# Fitting a nanobody to a DUF493 domain

An arginine projects from a helix of our target, a DUF493 domain-containing protein, placing a positive charge beside a patch of leucines. Further along the site lie acidic residues and a stretch of strand. All structures and binding effects here come from computation, with nothing measured at the bench.

Target sequence: MSPKDSNSYESLKERLDAHYTWPNVYLFKFIVPREQSNQVIELLDDTNLKEKYSAKGRFVSFSCEKLVQSSDEVIALYRLMEKIPGIITL

Starting nanobody: QVQLVESGGGLVQPGGRLRLSCAASGFASKKYPRQWYRQSPGTERELVAAIGGSGSLTDYGDSVKGRFTISRDNAKTTVYLEMNSLKPEDTATYYCSAFAGRGSYWGRGTQVTVSS

Residues are numbered sequentially along each chain, without an antibody numbering scheme. The nanobody's binding loops are CDR1, CDR2 and CDR3. Each candidate is compared with its parent, the best design so far.

## CDR2 and the helical face

What do A50Y and T58E do in CDR2? Predicted affinity falls sharply. Binder Ala50 rests against target Leu80, while tyrosine also reaches Ala76 and Leu77. Binder position 58 only grazes the target either way.

Nearby, binder Ser56 gains a hydrogen bond to target Glu42, but binder Leu57 and Asp59 lose their packing against target Ile84 and Arg79, respectively. The larger ring may displace its neighbours, though neither substitution is tested alone.

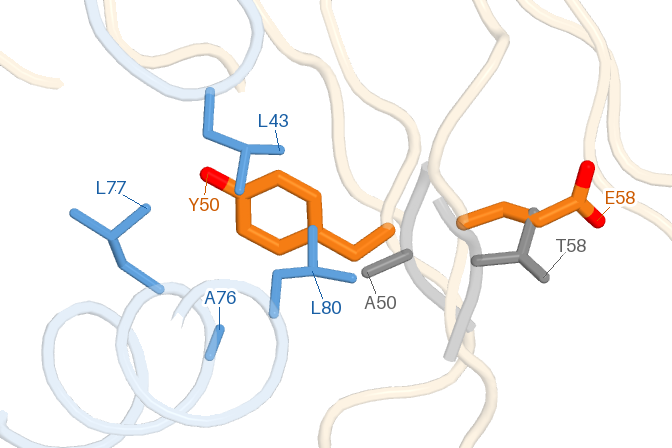
A50Y and T58E, with old side chains in gray, new ones in orange, and target Leu43, Ala76, Leu77 and Leu80 in blue. Dashes in these pictures mark polar contacts in a single prediction; the description keeps to bonds found in a majority of the models.

## CDR3 and target Glu73

How does F99A fare in CDR3? It is predicted to be very harmful. Binder Phe99 lies against target Lys66, Val68 and Glu73, whereas alanine just brushes Lys66, probably leaving a gap.

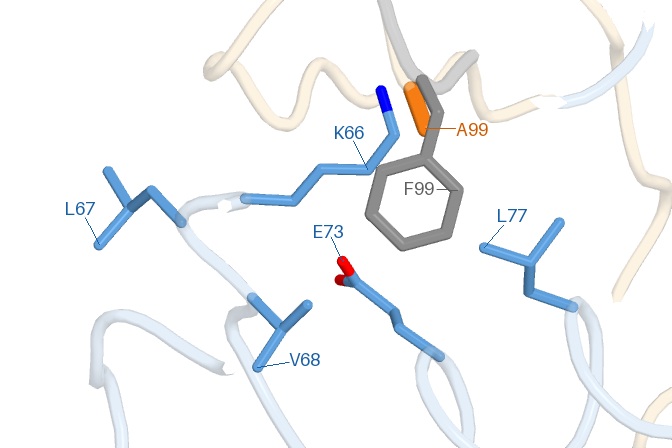
F99A beside target Lys66, Val68, Glu73 and Leu77.

What about S104H, further along the loop? Predicted binding is greatly reduced. Histidine keeps serine's hydrogen bond to target Glu73 and adds packing there, while binder Gly101 gains a backbone hydrogen bond to target Asp45. However, binder Trp106 loses its bond to Glu73, and binder Glu44 approaches the similarly charged target Asp72. Crowding and repulsion may outweigh the gains.

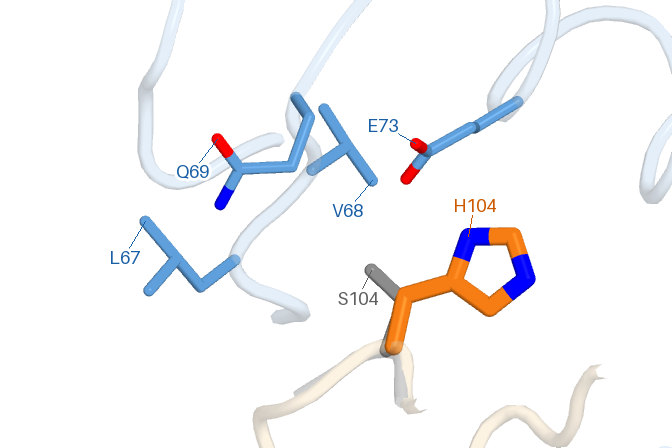
S104H near target Leu67, Val68, Gln69 and Glu73.

## The charged flanks

What happens with D59G in CDR2 and G103D in CDR3? The pair is predicted to diminish binding severely. Binder Asp59 forms salt bridges with target Arg79 and Lys83, which glycine cannot replace. Binder position 103 trades a faint touch on target Leu67 for a salt bridge to Arg15. The nanobody shifts, and its Tyr32 stops packing against target Asp45. Either substitution could contribute.

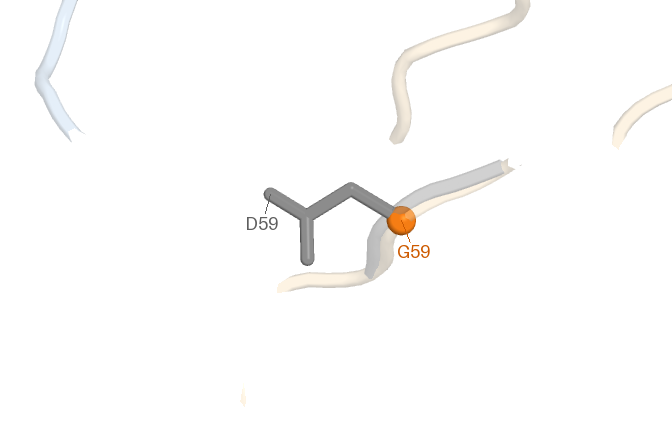
D59G, with the old binder laid onto the new pose.

Does K30N in CDR1 make a difference? Predicted binding is essentially unchanged. Neither lysine nor asparagine holds a lasting contact with the target, which may be why the charge seems dispensable. The starting design remains the parent.

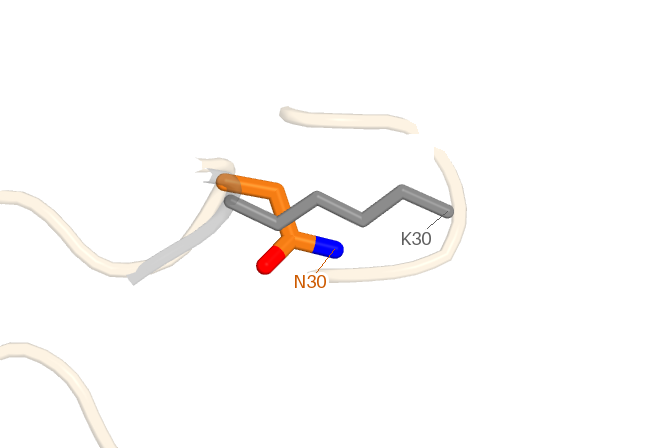
K30N, with no target residue near enough to draw.

## CDR3 along the target strand

How does the site respond to F99H? Predicted affinity falls. Histidine retains phenylalanine's packing against target Lys66, Val68 and Glu73 and adds a hydrogen bond to Glu73. That bond may not repay the cost of taking a polar ring out of water.

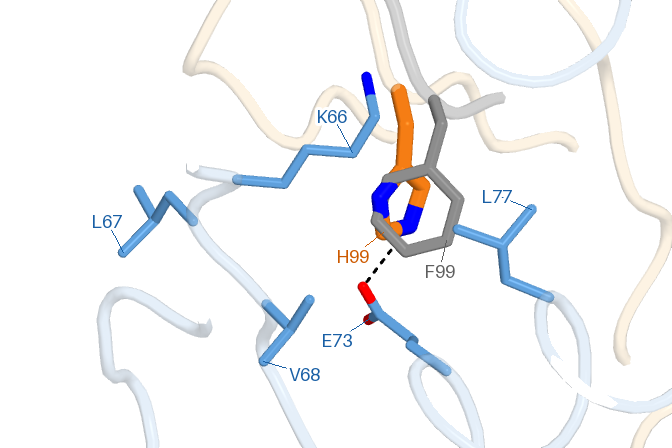
F99H among target Lys66, Val68, Glu73 and Leu77.

And F99Y, which adds a hydroxyl to the ring? This substitution is predicted to be harmful. Tyrosine still lies against target Lys66 and Glu73 and bonds to the Glu73 backbone, but it gives up Val68. Binder Trp106 also loses its hydrogen bond to Glu73. Taken with alanine and histidine, this suggests a preference for nonpolar bulk.

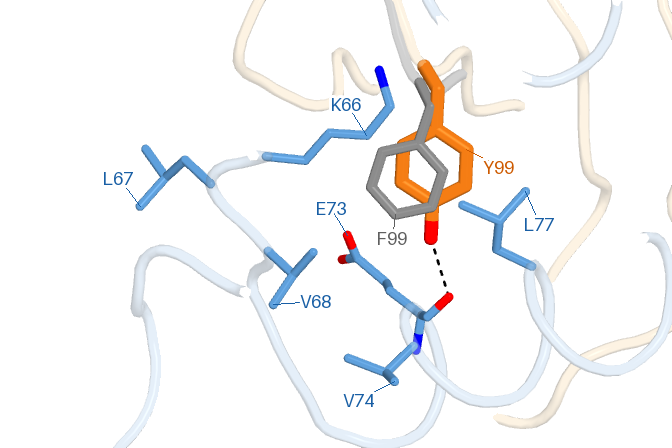
F99Y with target Lys66, Val68, Glu73, Val74 and Leu77.

What does R102H do? It is predicted to be harmless, with too little change to replace the parent. Arginine's packing against target Asn48 disappears, but the main-chain hydrogen bond with target Leu67 survives. Such a bond needs no particular side chain, which probably explains the tolerance.

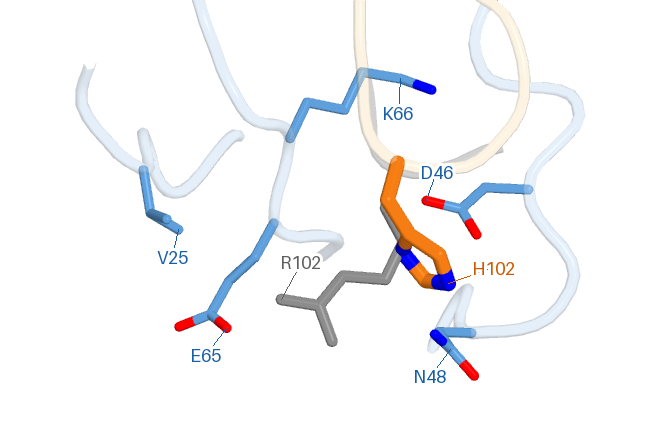
R102H near target Asp46, Asn48, Glu65 and Lys66.

## CDR1 and the middle of the interface

What comes of pairing K31G in CDR1 with F99M in CDR3? Together they are predicted to boost binding, and this candidate becomes the parent. Binder Lys31 skims target Glu42 and Asp45, while glycine skims only Glu42. Methionine's packing centres on target Leu77, where phenylalanine's involves Lys66, Val68 and Glu73. The backbone of binder Gly101 gains a hydrogen bond to target Asp45, and binder Arg102 settles against target Asp46.

A flexible, nonpolar methionine plausibly suits the leucine, and glycine may relax CDR1, but their effects cannot be separated.

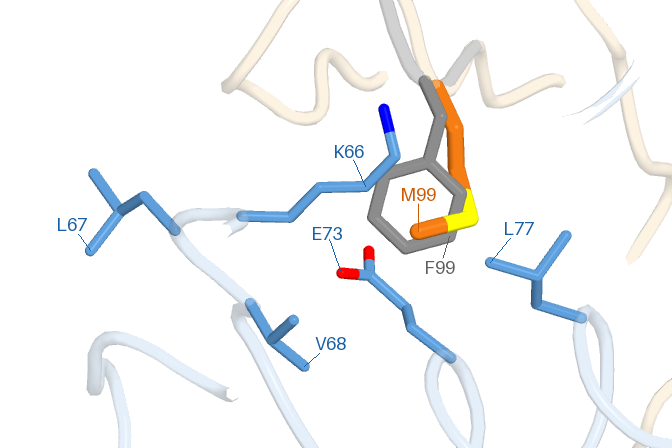
F99M alongside target Lys66, Val68, Glu73 and Leu77.

How about R34A in CDR1? Predicted affinity rises, and the substitution is carried forward. Neither residue touches the target steadily, so the effect looks indirect. Binder Gln35 now packs against target Ala76, binder Tyr37 meets target Asp72, and binder Ser104 gains a hydrogen bond to the backbone of target Leu67. In exchange, binder Tyr32 and Arg102 lose their packing against target Asp45 and Asp46. Removing a long side chain may let this face sit closer to the helix.

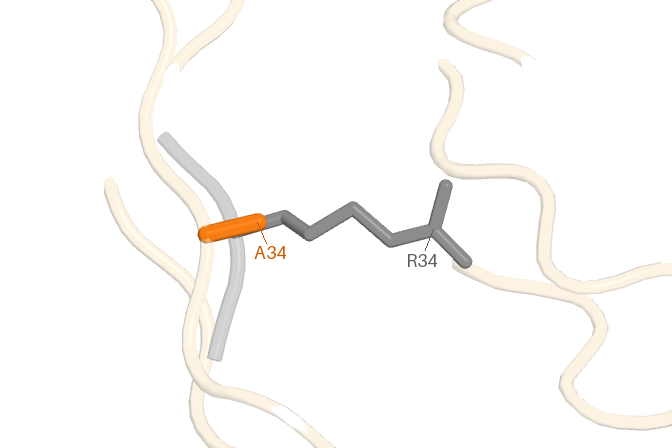
R34A, with no target residue within drawing range.

## CDR2 and CDR3 across the site

What follows from G52N and L57I in CDR2? Predicted binding stays about level, and the parent is kept. Asparagine packs against target Leu43, which glycine only grazes. Binder position 57 moves from target Leu43 and Ile84 to Leu80 and Lys83, while binder Tyr37 loses its packing against target Asp72. The gains and losses may cancel.

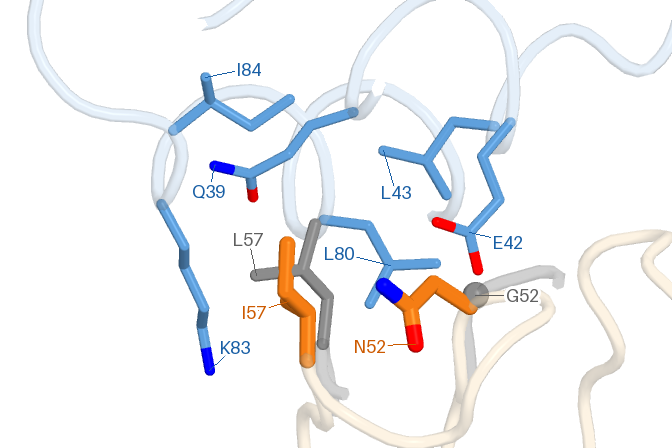
G52N and L57I near target Leu43, Leu80, Lys83 and Ile84.

What if D59K reverses a charge in CDR2? Predicted affinity drops steeply. The salt bridges to target Arg79 and Lys83 vanish, and the nanobody docks differently, with its Lys59 against target Leu67. Repulsion between positive side chains probably disfavors the original arrangement.

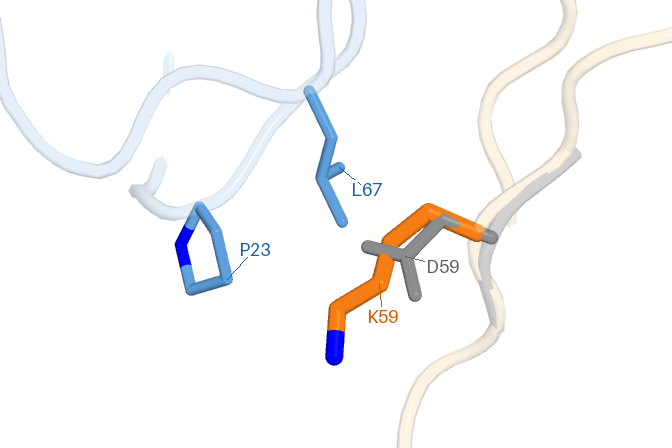
D59K with target Pro23 and Leu67, the old binder overlaid on the new pose.

Do G101N and R102D in CDR3 change things? Predicted binding is about the same, so neither is retained. Binder Gly101 uses its backbone to bond with target Asp45 and Lys66, whereas asparagine leans on Asp46. Binder position 102 goes from a main-chain bond with target Leu67 to a light touch.

Elsewhere, binder Pro33 moves from target Leu43 to Leu44 and Leu77. Binder Gly53 gains a main-chain bond with target Glu42 as binder Ser54 loses its hydrogen bond there, and binder Ser104 loses a bond to the Leu67 backbone. The new contacts may offset those given up.

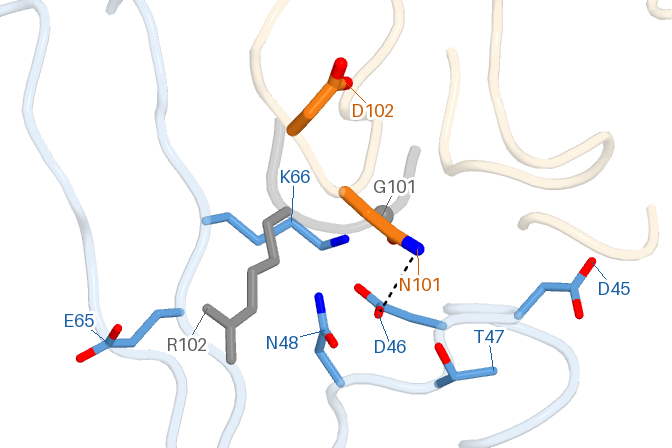
G101N and R102D beside target Asp45, Asp46, Asn48 and Lys66.

What is the effect of I51V in CDR2? It is predicted to be harmless, and the parent stays. Both side chains only brush target Leu80. Binder Arg102 gains packing against target Asp46 and a bond to the Asn48 backbone, without evident benefit.

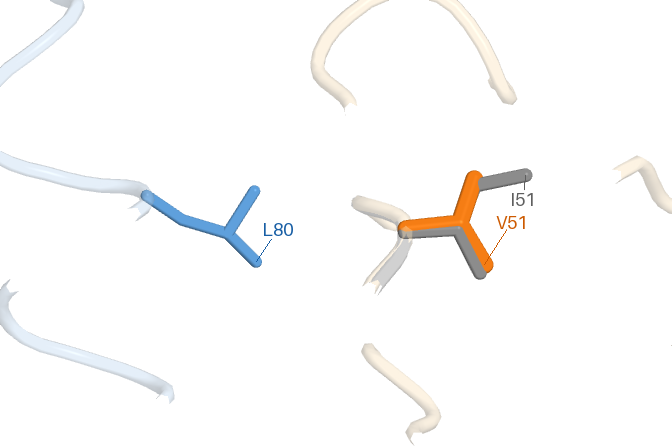
I51V next to target Leu80.

How does D59G behave alone? Predicted binding is drastically reduced. Without the aspartate that pairs with target Arg79 and Lys83, the nanobody cannot be placed reliably. This suggests that losing those salt bridges could also account for the earlier result with G103D.

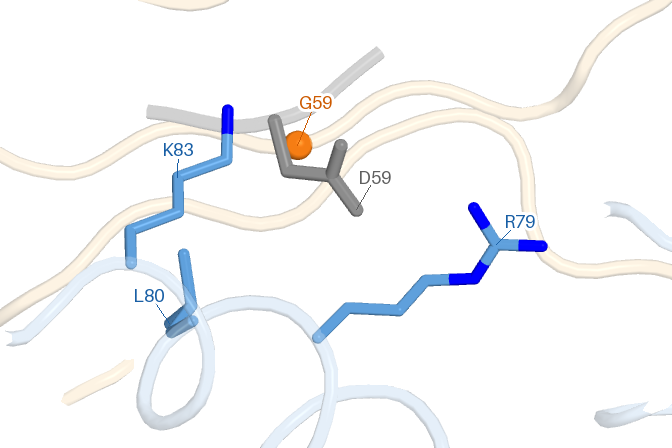
D59G with target Arg79, Leu80 and Lys83.

What about G52L in CDR2 with S104P in CDR3? The combination is predicted to diminish binding greatly. No dependable arrangement emerges, so the new contacts are unknown. In the parent, Gly52 lightly touches target Glu42, Leu43 and Leu80, while binder Ser104 bonds to target Glu73 and the backbones of Leu67 and Gln69. Proline lacks serine's hydroxyl and backbone NH, and leucine may crowd the helices. Either could be responsible.

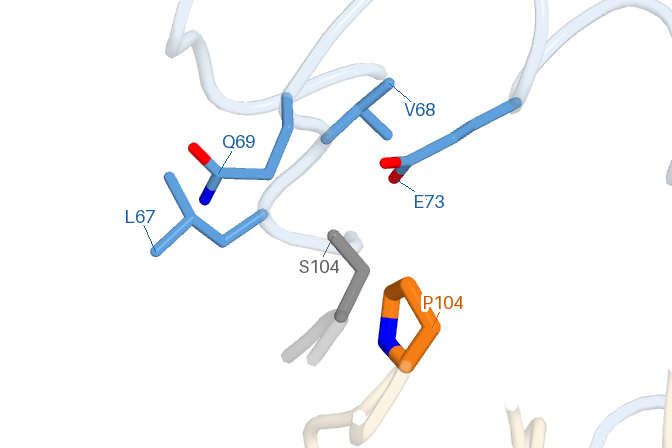
S104P beside target Leu67, Val68, Gln69 and Glu73.

## The whole interface

The best design carries K31G, R34A and F99M. Its interface is modelled with confidence, and its predicted binding is greatly improved over the start.

Final nanobody: QVQLVESGGGLVQPGGRLRLSCAASGFASKGYPAQWYRQSPGTERELVAAIGGSGSLTDYGDSVKGRFTISRDNAKTTVYLEMNSLKPEDTATYYCSAMAGRGSYWGRGTQVTVSS

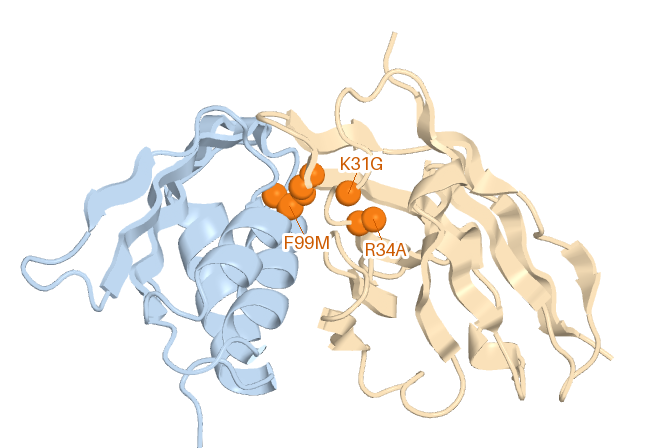
The final complex, with the target pale blue, the binder pale orange and the side chains that differ from the start as orange spheres.

The predictions favor an acidic residue at binder position 59, where aspartate pairs with target Arg79 and Lys83. At binder position 99 they favor a sizeable nonpolar side chain, with methionine lying against target Phe28, Glu73 and Leu77 in the final model. A small polar residue appears to suit binder position 104, bonding to the target backbone and sharing Glu73 with binder Trp106.

Around these, the binder's nonpolar Pro33, Leu47, Ala50 and Leu57 cover target Leu43, Ala76, Leu80 and Ile84. Alanine is preferred to arginine at binder position 34, while positions 30, 51 and 102 tolerate the substitutions tried.

On the binder, the predictions argue against glycine or lysine at 59, alanine or a polar ring at 99, and histidine at 104. Tyrosine at 50, leucine at 52 and proline at 104 also call for caution, though each appears only alongside another substitution.